The target is a bacterial toxin of the RelE/ParE family, part of a type II toxin-antitoxin system.

Target sequence: MPWSIVEHRSFKRSYKRLSNPAKLATNEAIGKIANNPGIGKTKVGTLTGLSVYKFKFQGQLFLIGYTLDTEVRLVYLEDIGSHQNFYRDLSR

The site is a stretch of beta sheet with adjoining loops and a little helix. The starting design is an 86-residue helical minibinder.

Starting sequence: MSTKELVNIMISLIEFVESKEGKSLLVNDPDALKELKSKMAKVQKKLEKKVKEGKLPAEKLSKLKDRFARAMVKVQEEIREKEANQ

Predicted structure:
């Protein structure tokens, strides 16, 4: 069964700013994450693992940041954005 | 344990997380949060077996899991807000 997806406020805020075509592309990427959360690259660090999934849309690179709760099979969507903007918004 | 009993247990856990009192406990007590997640994981596993046996529609279990996820993100956001204000 696919994992349950839920959005943090930061993801909702960034998603709202996306164009409608970018929202559709993001929805497809979320579906892939829900079916296999391992497709993202996990960032190494002292915090619980942030996973990052990259996808291309209209020649631009987009990133979805997410965290996992493997015990209850939840994906917490943390942020979405272009490569240039992504880490600026997530770091707060 | 019957499918009906398992569904009722899952709903009770969800309602606890959704409640003001339950959310407050889970935000302030990491051991309570761990215990809640352990109980939920066990009941979900048993209900997944019932779905495979044809005793529960997969969509009903998926809707309950989504309801649980929405309740849990509010707990997590409140933990982050508490830590940001420390």
């Amino acid at each position: 069964m696919p994992w349950s997806i839920v959005e943090h406020r930061s993801f909702k805020r960034s998603y709202k700013r996306l164009s409608n075509p970018a929202k559709l592309a993001t929805n497809e990427a979320i579906g892939k994450i829900a079916n296999n959360p391992g497709i993202g690259k996990t960032k190494v660090g002292t915090l619980t693992g942030l996973s990052v999934y990259k996808f291309k849309f209209q020649g631009q690179l987009f990133l979805i940041g997410y965290t996992l709760d493997t015990e209850v099979r939840l994906v917490y969507l943390e942020d979405i954005g272009s490569h240039q903007n992504f880490y600026r918004d997530l770091s707060r | 344990m019957s499918t009906k009993e398992l569904v009722n247990i899952m709903i009770s856990l969800i309602e606890f997380v959704e409640s003001k009192e339950g959310k407050s406990l889970l935000v302030n007590d990491p051991d309570a949060l761990k215990e809640l997640k352990s109980k939920m994981a066990k009941v979900q596993k048993k209900l997944e077996k019932k779905v495979k046996e044809g005793k529960l529609p997969a969509e009903k279990l998926s809707k309950l899991k989504d309801r649980f996820a929405r309740a849990m993100v509010k707990v997590q956001e409140e933990i982050r807000e508490k830590e940001a204000n420390q």

The target's Val6, Val72, Leu74 and Tyr76 form a largely nonpolar patch, which the binder covers with Met40 from helix 3 and Phe68, Ala69, Met72, Val73 and Gln76 from helix 4. Around it lie salt bridges, pairings of opposite charges. Binder Lys37 pairs with target Asp69, binder Glu77 and Glu81 with target Arg9, and binder Arg80 with target Glu78.

Every structure here is predicted, and every outcome comes from scoring those models rather than from measurement. Each variant mutates the incumbent, the best binder so far, and is compared with it.

Q: What do p.Lys37His and p.Ala41Leu, both in helix 3, do to the starting design?

A: Predicted binding is far weaker. Lys37 originally pairs with target Asp69 and Ala41 rests against target Glu71, but the variant cannot be placed reliably. Histidine is shorter than lysine and mostly neutral, so it probably gives up the salt bridge, while leucine may crowd the target's loop.

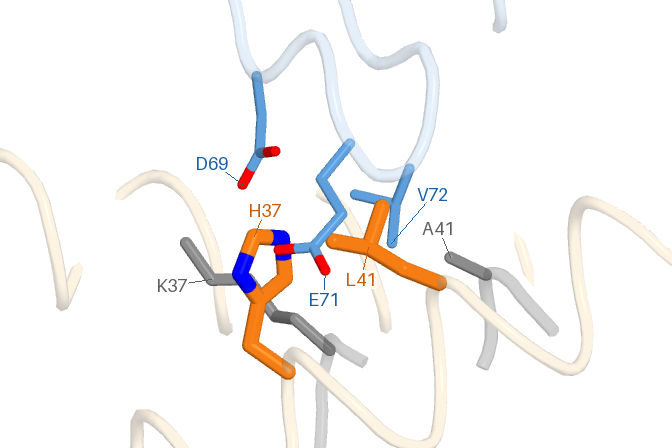
Mutations p.Lys37His and p.Ala41Leu are overlaid on the earlier pose, with old side chains gray, new ones orange, and target Asp69, Glu71 and Val72 blue. Each close-up shows one of several predicted models, with close polar atoms joined by dashes; the text counts only contacts that most of the models share.

Q: How does p.Ala41Met fare with p.Met72Ile?

A: The pair is predicted to be very harmful. Ala41 meets target Glu71 and Met72 meets target Leu74 in the incumbent, whereas the variant has no dependable arrangement. Methionine may be too large at 41, or branched isoleucine may lack the reach needed at 72.

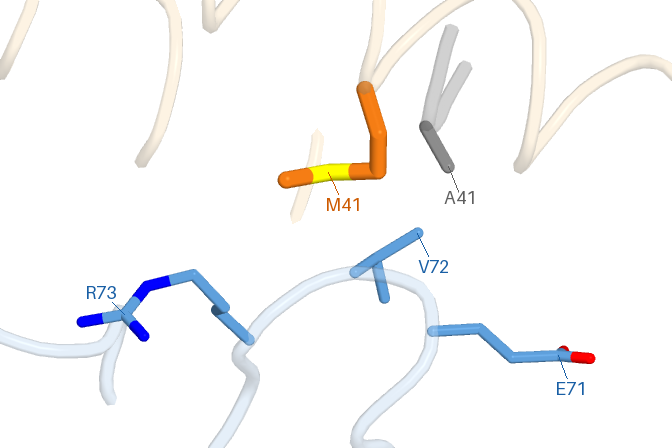
Mutation p.Ala41Met appears beside target Glu71, Val72 and Arg73.

Q: What follows from p.Met72Asn and p.Glu81Met in helix 4?

A: The variant is far inferior by the score. Its position is uncertain, but chemistry suggests two costs: a polar amide replaces the methionine against target Leu74, and a neutral side chain replaces the glutamate paired with target Arg9.

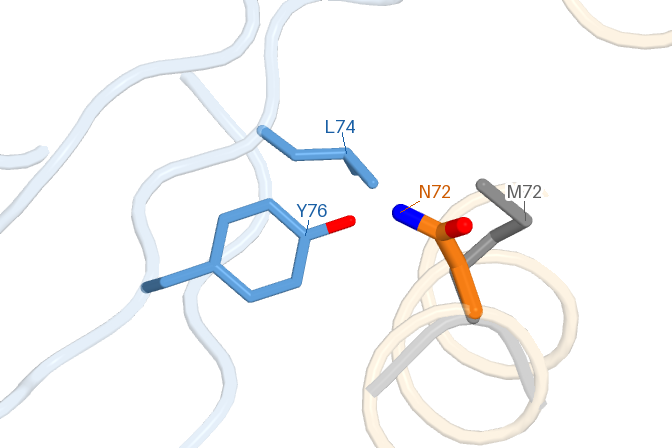
Mutation p.Met72Asn is laid onto the earlier pose near target Leu74 and Tyr76.

Q: What happens with p.Ala58Ile and p.Arg80Leu, toward opposite ends of helix 4?

A: Predicted binding is weaker. Ile58 settles against target Met1, which alanine only grazes. However, Leu80 merely brushes target His8, losing arginine's hydrogen bond there and its salt bridge to target Glu78. Those losses plausibly outweigh the added packing.

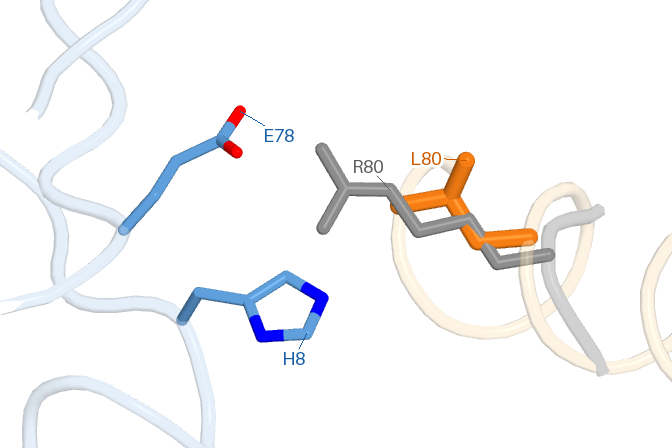
Mutation p.Arg80Leu is shown with target His8 and Glu78.

Q: How does the binder respond to p.Ser38Leu and p.Met72Arg?

A: The combination is computed to be highly unfavorable. Ser38 hardly reaches target Glu71, while Met72 lies against target Leu74. Placing a charge on that nonpolar patch is the likelier problem, though no trustworthy complex emerges to confirm it.

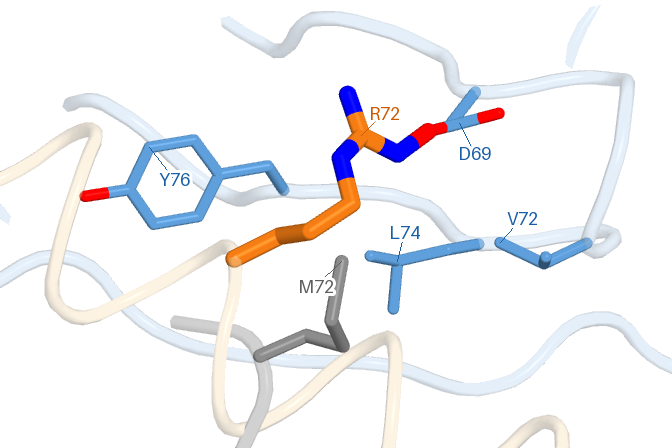
Mutation p.Met72Arg appears among target Asp69, Val72, Leu74 and Tyr76.

Q: What comes of p.Ala41Arg, p.Glu48Asp, p.Leu61Asn and p.Arg80Glu?

A: Predicted binding is much weaker. Arg41 adds packing but approaches the target's positive Arg73. Glu80 keeps a hydrogen bond to target His8, yet faces target Glu78 with a like charge. Asp48 retains contact with target Met1, and Asn61 loses a faint one. Repulsion is a reasonable explanation, despite extra packing by binder Lys37.

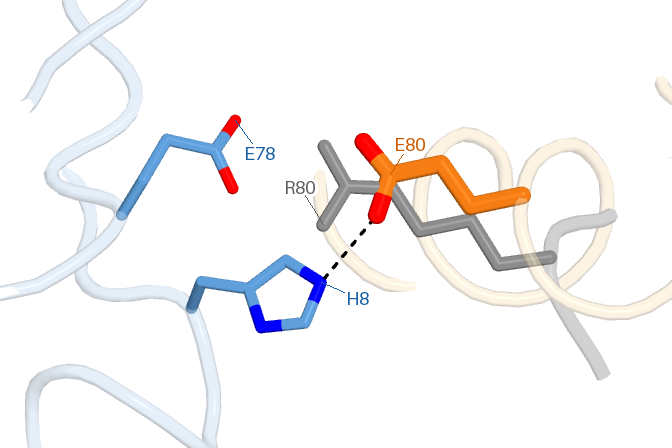
Target His8 and Glu78 are drawn around p.Arg80Glu.

Q: What about p.Leu61Ile, p.Ala69Gly, p.Arg70Tyr and p.Arg80Val, all in helix 4?

A: Together they are predicted to be very harmful, and the binder's placement is unresolved. Leu61 and Arg70 have only marginal contacts to lose. Glycine removes the methyl group facing target Val6 and Leu74 and may loosen the helix, while valine cannot reproduce arginine's bonds to target His8 and Glu78.

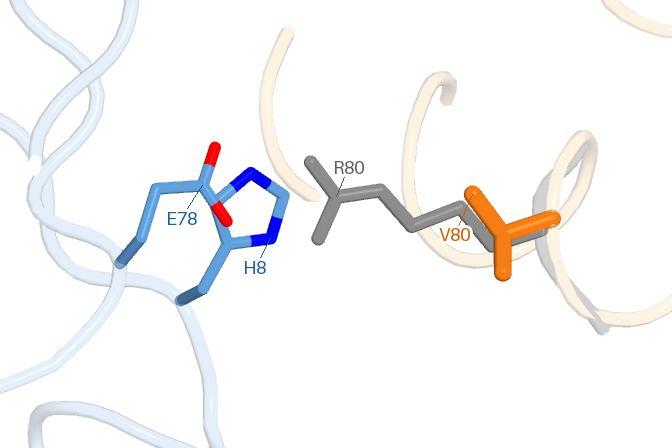
Mutation p.Arg80Val is superimposed on the earlier pose beside target His8 and Glu78.

Q: How do p.Ser38Ala, p.Asp66His, p.Ala69Val and p.Glu81Pro perform?

A: This variant is far inferior by the score, with no reliable fit to inspect. Ser38 and Asp66 only skim the target beforehand. Valine may overfill alanine's space against target Val6 and Leu74, and proline both removes a partner for target Arg9 and tends to disrupt helices.

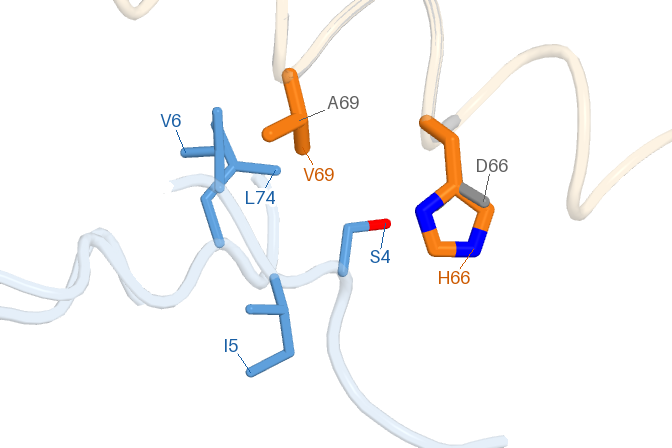
Mutations p.Asp66His and p.Ala69Val are overlaid on the earlier pose with target Ser4, Ile5, Val6 and Leu74.

Q: What is the effect of p.Lys37Arg, p.Glu48Asp, p.Lys65Arg and p.Arg80Lys?

A: They are predicted to be harmless but bring no gain, so the starting design remains the incumbent. Arg37 and Lys80 preserve the salt bridges to target Asp69 and Glu78. Arg65 turns faint contacts into packing against target Met1 and hydrogen bonds to target Ser4 and the backbone of target Val72 and Arg73. Perhaps offsetting this, Lys80 loses target His8 and Asp48 draws back from target Met1.

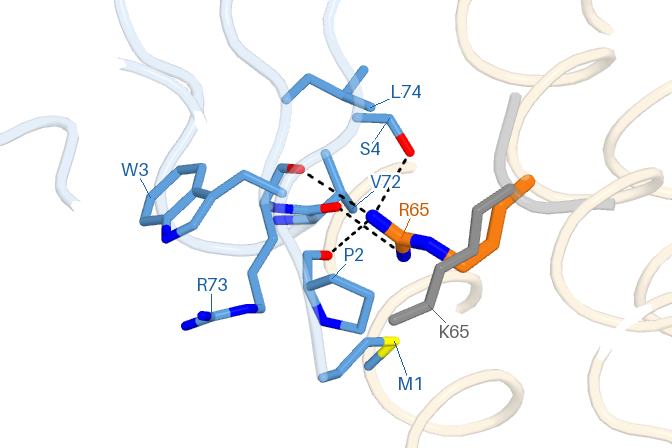
Mutation p.Lys65Arg is shown with target Met1 through Ser4 and Val72 through Leu74.

Q: Where do p.Gln44Leu, p.Ala69Pro, p.Met72Asp and p.Glu77Asp lead?

A: The set is computed to be strongly unfavorable, leaving the new contacts unknown. Gln44 scarcely meets target Val72, but Ala69 and Met72 cover target Leu74, where a helix-breaking proline and a charged aspartate seem ill suited. Shortening Glu77 may also strain its bonds to target Arg9.

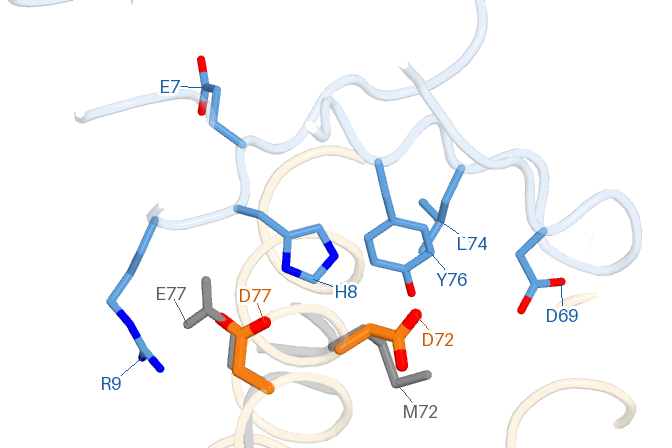
Mutations p.Glu77Asp and p.Met72Asp are laid onto the earlier pose near target His8, Arg9, Leu74 and Tyr76.

Q: What do p.Glu48Asp and p.Lys65Arg do as a pair?

A: Predicted binding is stronger, and this variant becomes the incumbent. Asp48 stays against target Met1 and gains a salt bridge to target Arg73, while binder Phe68 adds packing against target Leu74. Position 65 goes from grazing target Met1 and Ser4 to sitting near the like charge of target Arg73. The new salt bridge thus looks the likelier benefit, although neither mutation is tested alone.

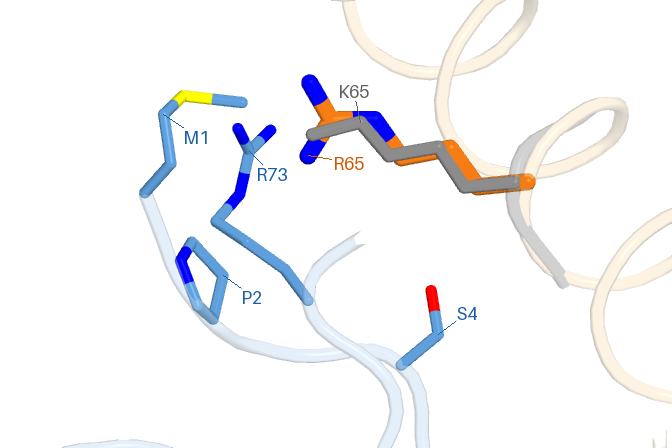
Mutation p.Lys65Arg appears with target Met1, Pro2, Ser4 and Arg73.

Q: How does this incumbent take p.Lys37His and p.Ser38Val?

A: The pair is predicted to be very harmful, and no convincing complex forms in the model. Lys37 pairs with target Asp69 and leans on target Val72, whereas Ser38 hardly contacts target Glu71. Both variants carrying His37 fare badly, which suggests a need for a long, positive side chain.

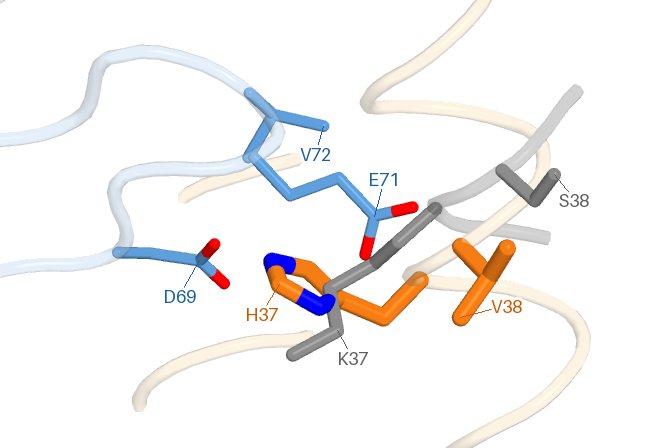
Mutations p.Lys37His and p.Ser38Val are superimposed on the earlier pose by target Asp69, Glu71 and Val72.

Q: What results from p.Glu77Asn and p.Glu81Ile, a helical turn apart?

A: Predicted binding is far weaker. Both glutamates form salt bridges with target Arg9, and Glu77 also hydrogen-bonds to its backbone. The variant's own contacts cannot be established, but removing both acids probably leaves that arginine without a partner.

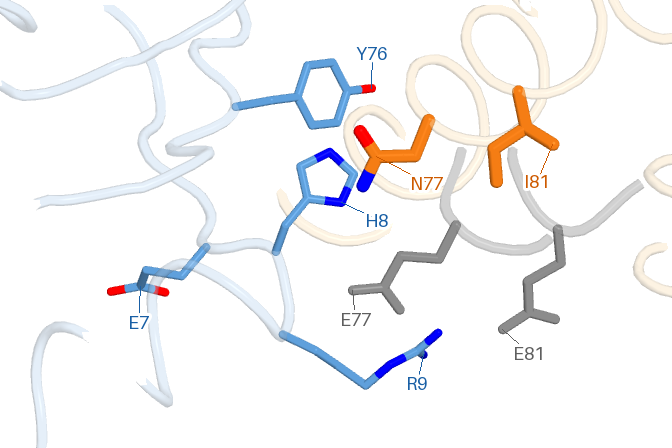
Mutations p.Glu77Asn and p.Glu81Ile are overlaid on the earlier pose with target Glu7, His8, Arg9 and Tyr76.

Q: How do p.Lys50Arg and p.Val73Leu compare with the incumbent?

A: The variant is about level by the score and is not kept. Position 50 makes no lasting target contact either way. Leu73 covers target Val6, His8 and Tyr76 just as valine does, while binder Glu77 loses its packing against His8.

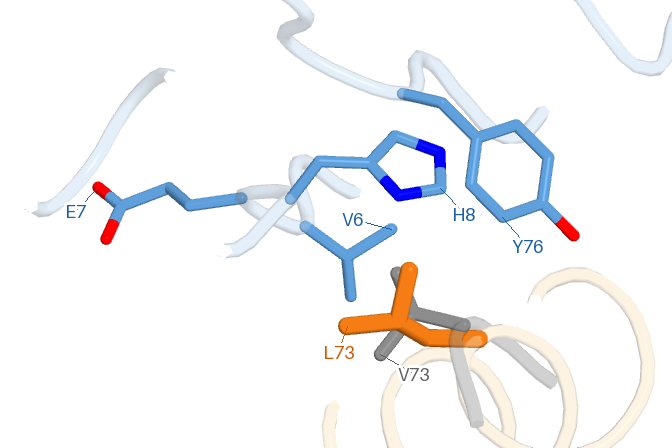
Mutation p.Val73Leu is drawn against target Val6, Glu7, His8 and Tyr76.

Q: What happens with p.Asp66Glu, p.Phe68Tyr, p.Val73Ala and p.Glu81Arg?

A: They are computed to be highly unfavorable, and the binding geometry is uncertain. Asp66 only brushes target Ser4, so the other mutations are likelier causes. Tyrosine adds a hydroxyl near target Val72 and Leu74, alanine offers less cover for target Val6, His8 and Tyr76, and arginine could repel target Arg9.

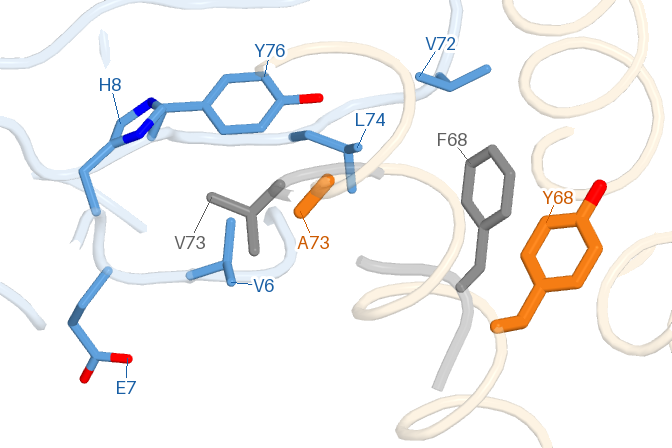
Mutations p.Val73Ala and p.Phe68Tyr are laid onto the earlier pose near target Val6, His8, Val72, Leu74 and Tyr76.

Q: And p.Gln44His with p.Glu77Phe?

A: Predicted binding is much weaker, with no settled position for the binder. Gln44 lightly touches target Val72 and Arg73. Glu77 probably matters more, since a bulky phenyl ring can supply neither its salt bridge nor its hydrogen bond to target Arg9.

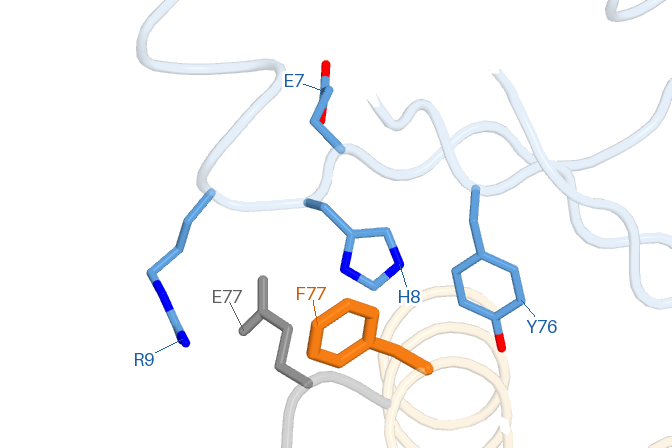
Mutation p.Glu77Phe is superimposed on the earlier pose with target Glu7, His8, Arg9 and Tyr76.

Q: What comes of p.Ile9Leu, p.Lys63Glu, p.Arg65Leu and p.Val73Leu?

A: The set is predicted to be helpful, and all four pass into the new incumbent. Leu65 removes the like charge near target Arg73, and its backbone hydrogen-bonds to target Ser4. Leu73 adds target Glu7 to valine's contacts, while positions 9 and 63 stay off the interface. Binder Asp66 gains a hydrogen bond to target Ser4, binder Glu77 trades packing for a hydrogen bond at target His8, and binder Ala69 loses target Val6. Relief of repulsion may contribute, but no single mutation can take the credit.

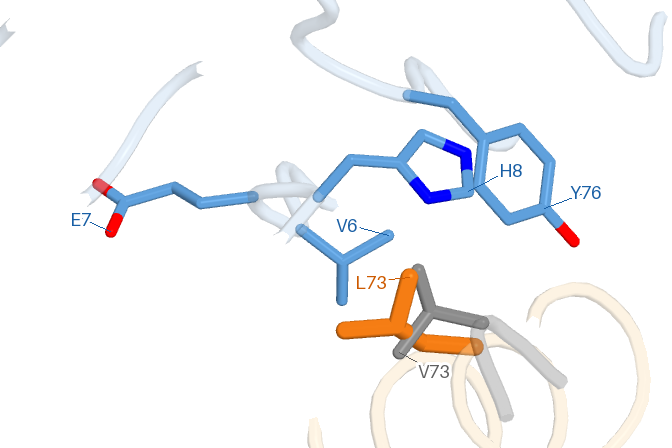
Target Val6, Glu7, His8 and Tyr76 surround p.Val73Leu.

Q: What is the effect of p.Lys50Arg and p.Leu65Arg?

A: The variant is inferior by the score. Position 50 again stays clear of the target. Arg65 lies against target Met1 and hydrogen-bonds to target Ser4 and the backbone of target Pro2 and Arg73. Yet binder Asp48, Leu61 and Asp66 lose their respective links to target Arg73, Met1 and Ser4. Arginine seems to gain contacts at its neighbors' expense.

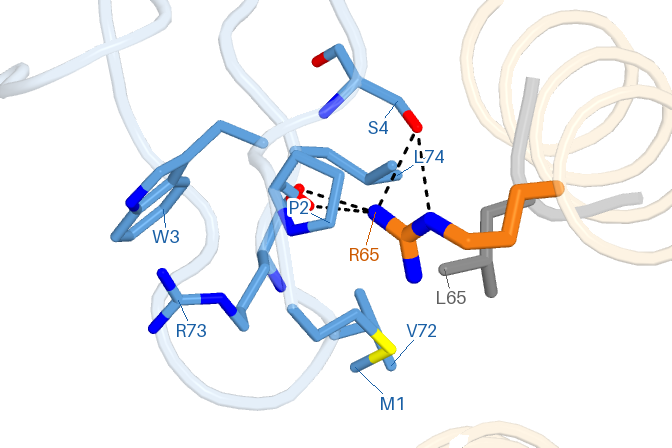
Mutation p.Leu65Arg appears with target Met1 through Ser4 and Val72 through Leu74.

Q: How do p.Ser38Lys, p.Ala58Leu, p.Gln76Met and p.Glu77Gln fare?

A: Predicted binding is essentially unchanged, and the incumbent stays. Position 38 still grazes target Glu71, Leu58 makes fuller contact with target Met1, and Met76 keeps target Tyr76 but loses target His8. Gln77 gives up glutamate's bonds to target His8 and Arg9. The contacts do not readily explain the tie, though binder Glu81 remains available to that arginine.

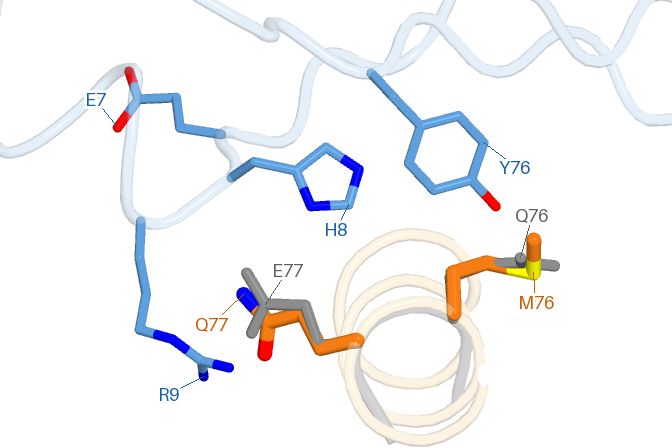
Mutations p.Glu77Gln and p.Gln76Met are shown with target Glu7, His8, Arg9 and Tyr76.

The best design overall differs from the start by p.Ile9Leu, p.Glu48Asp, p.Lys63Glu, p.Lys65Leu and p.Val73Leu. Its predicted binding is far stronger, and its interface is modelled with confidence.

Final sequence: MSTKELVNLMISLIEFVESKEGKSLLVNDPDALKELKSKMAKVQKKLDKKVKEGKLPAEKLSELLDRFARAMLKVQEEIREKEANQ

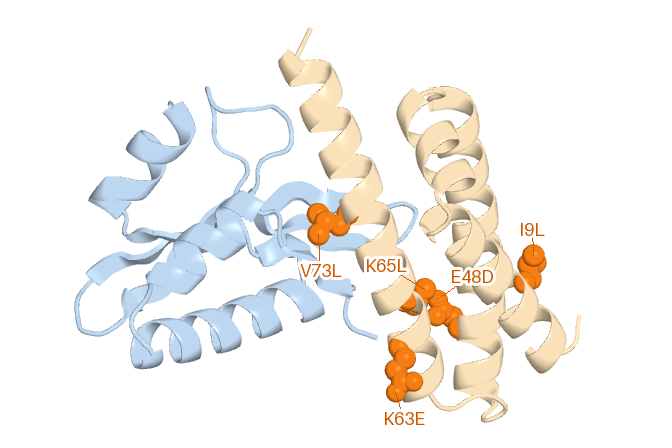
The whole final complex shows the target in pale blue, the binder in pale orange, and side chains that differ from the start as orange spheres.

Against this target, the predictions favor a nonpolar center ringed by complementary charges. Binder Met40, Phe68, Met72 and a leucine or valine at 73 cover the target's Val6, Val72, Leu74 and Tyr76, while small alanines appear to suit binder positions 41 and 69.

At the rim, they favor a long positive side chain at 37 for target Asp69, aspartate at 48 for target Arg73, and arginine at 80 for target His8 and Glu78, though lysine preserves the salt bridge. Glutamates at 77 and 81 serve target Arg9, with glutamine tolerated at 77 in one combination that retains Glu81. In the final setting, leucine seems preferable to arginine at 65, leaving binder Asp66 bonded to target Ser4.

Because the mutations come in groups, these preferences are inferences. The predictions argue against polar or charged residues at binder position 72, histidine at 37, bulk at 41, glycine or proline in helix 4, like charges facing each other, and removing both acidic partners of target Arg9.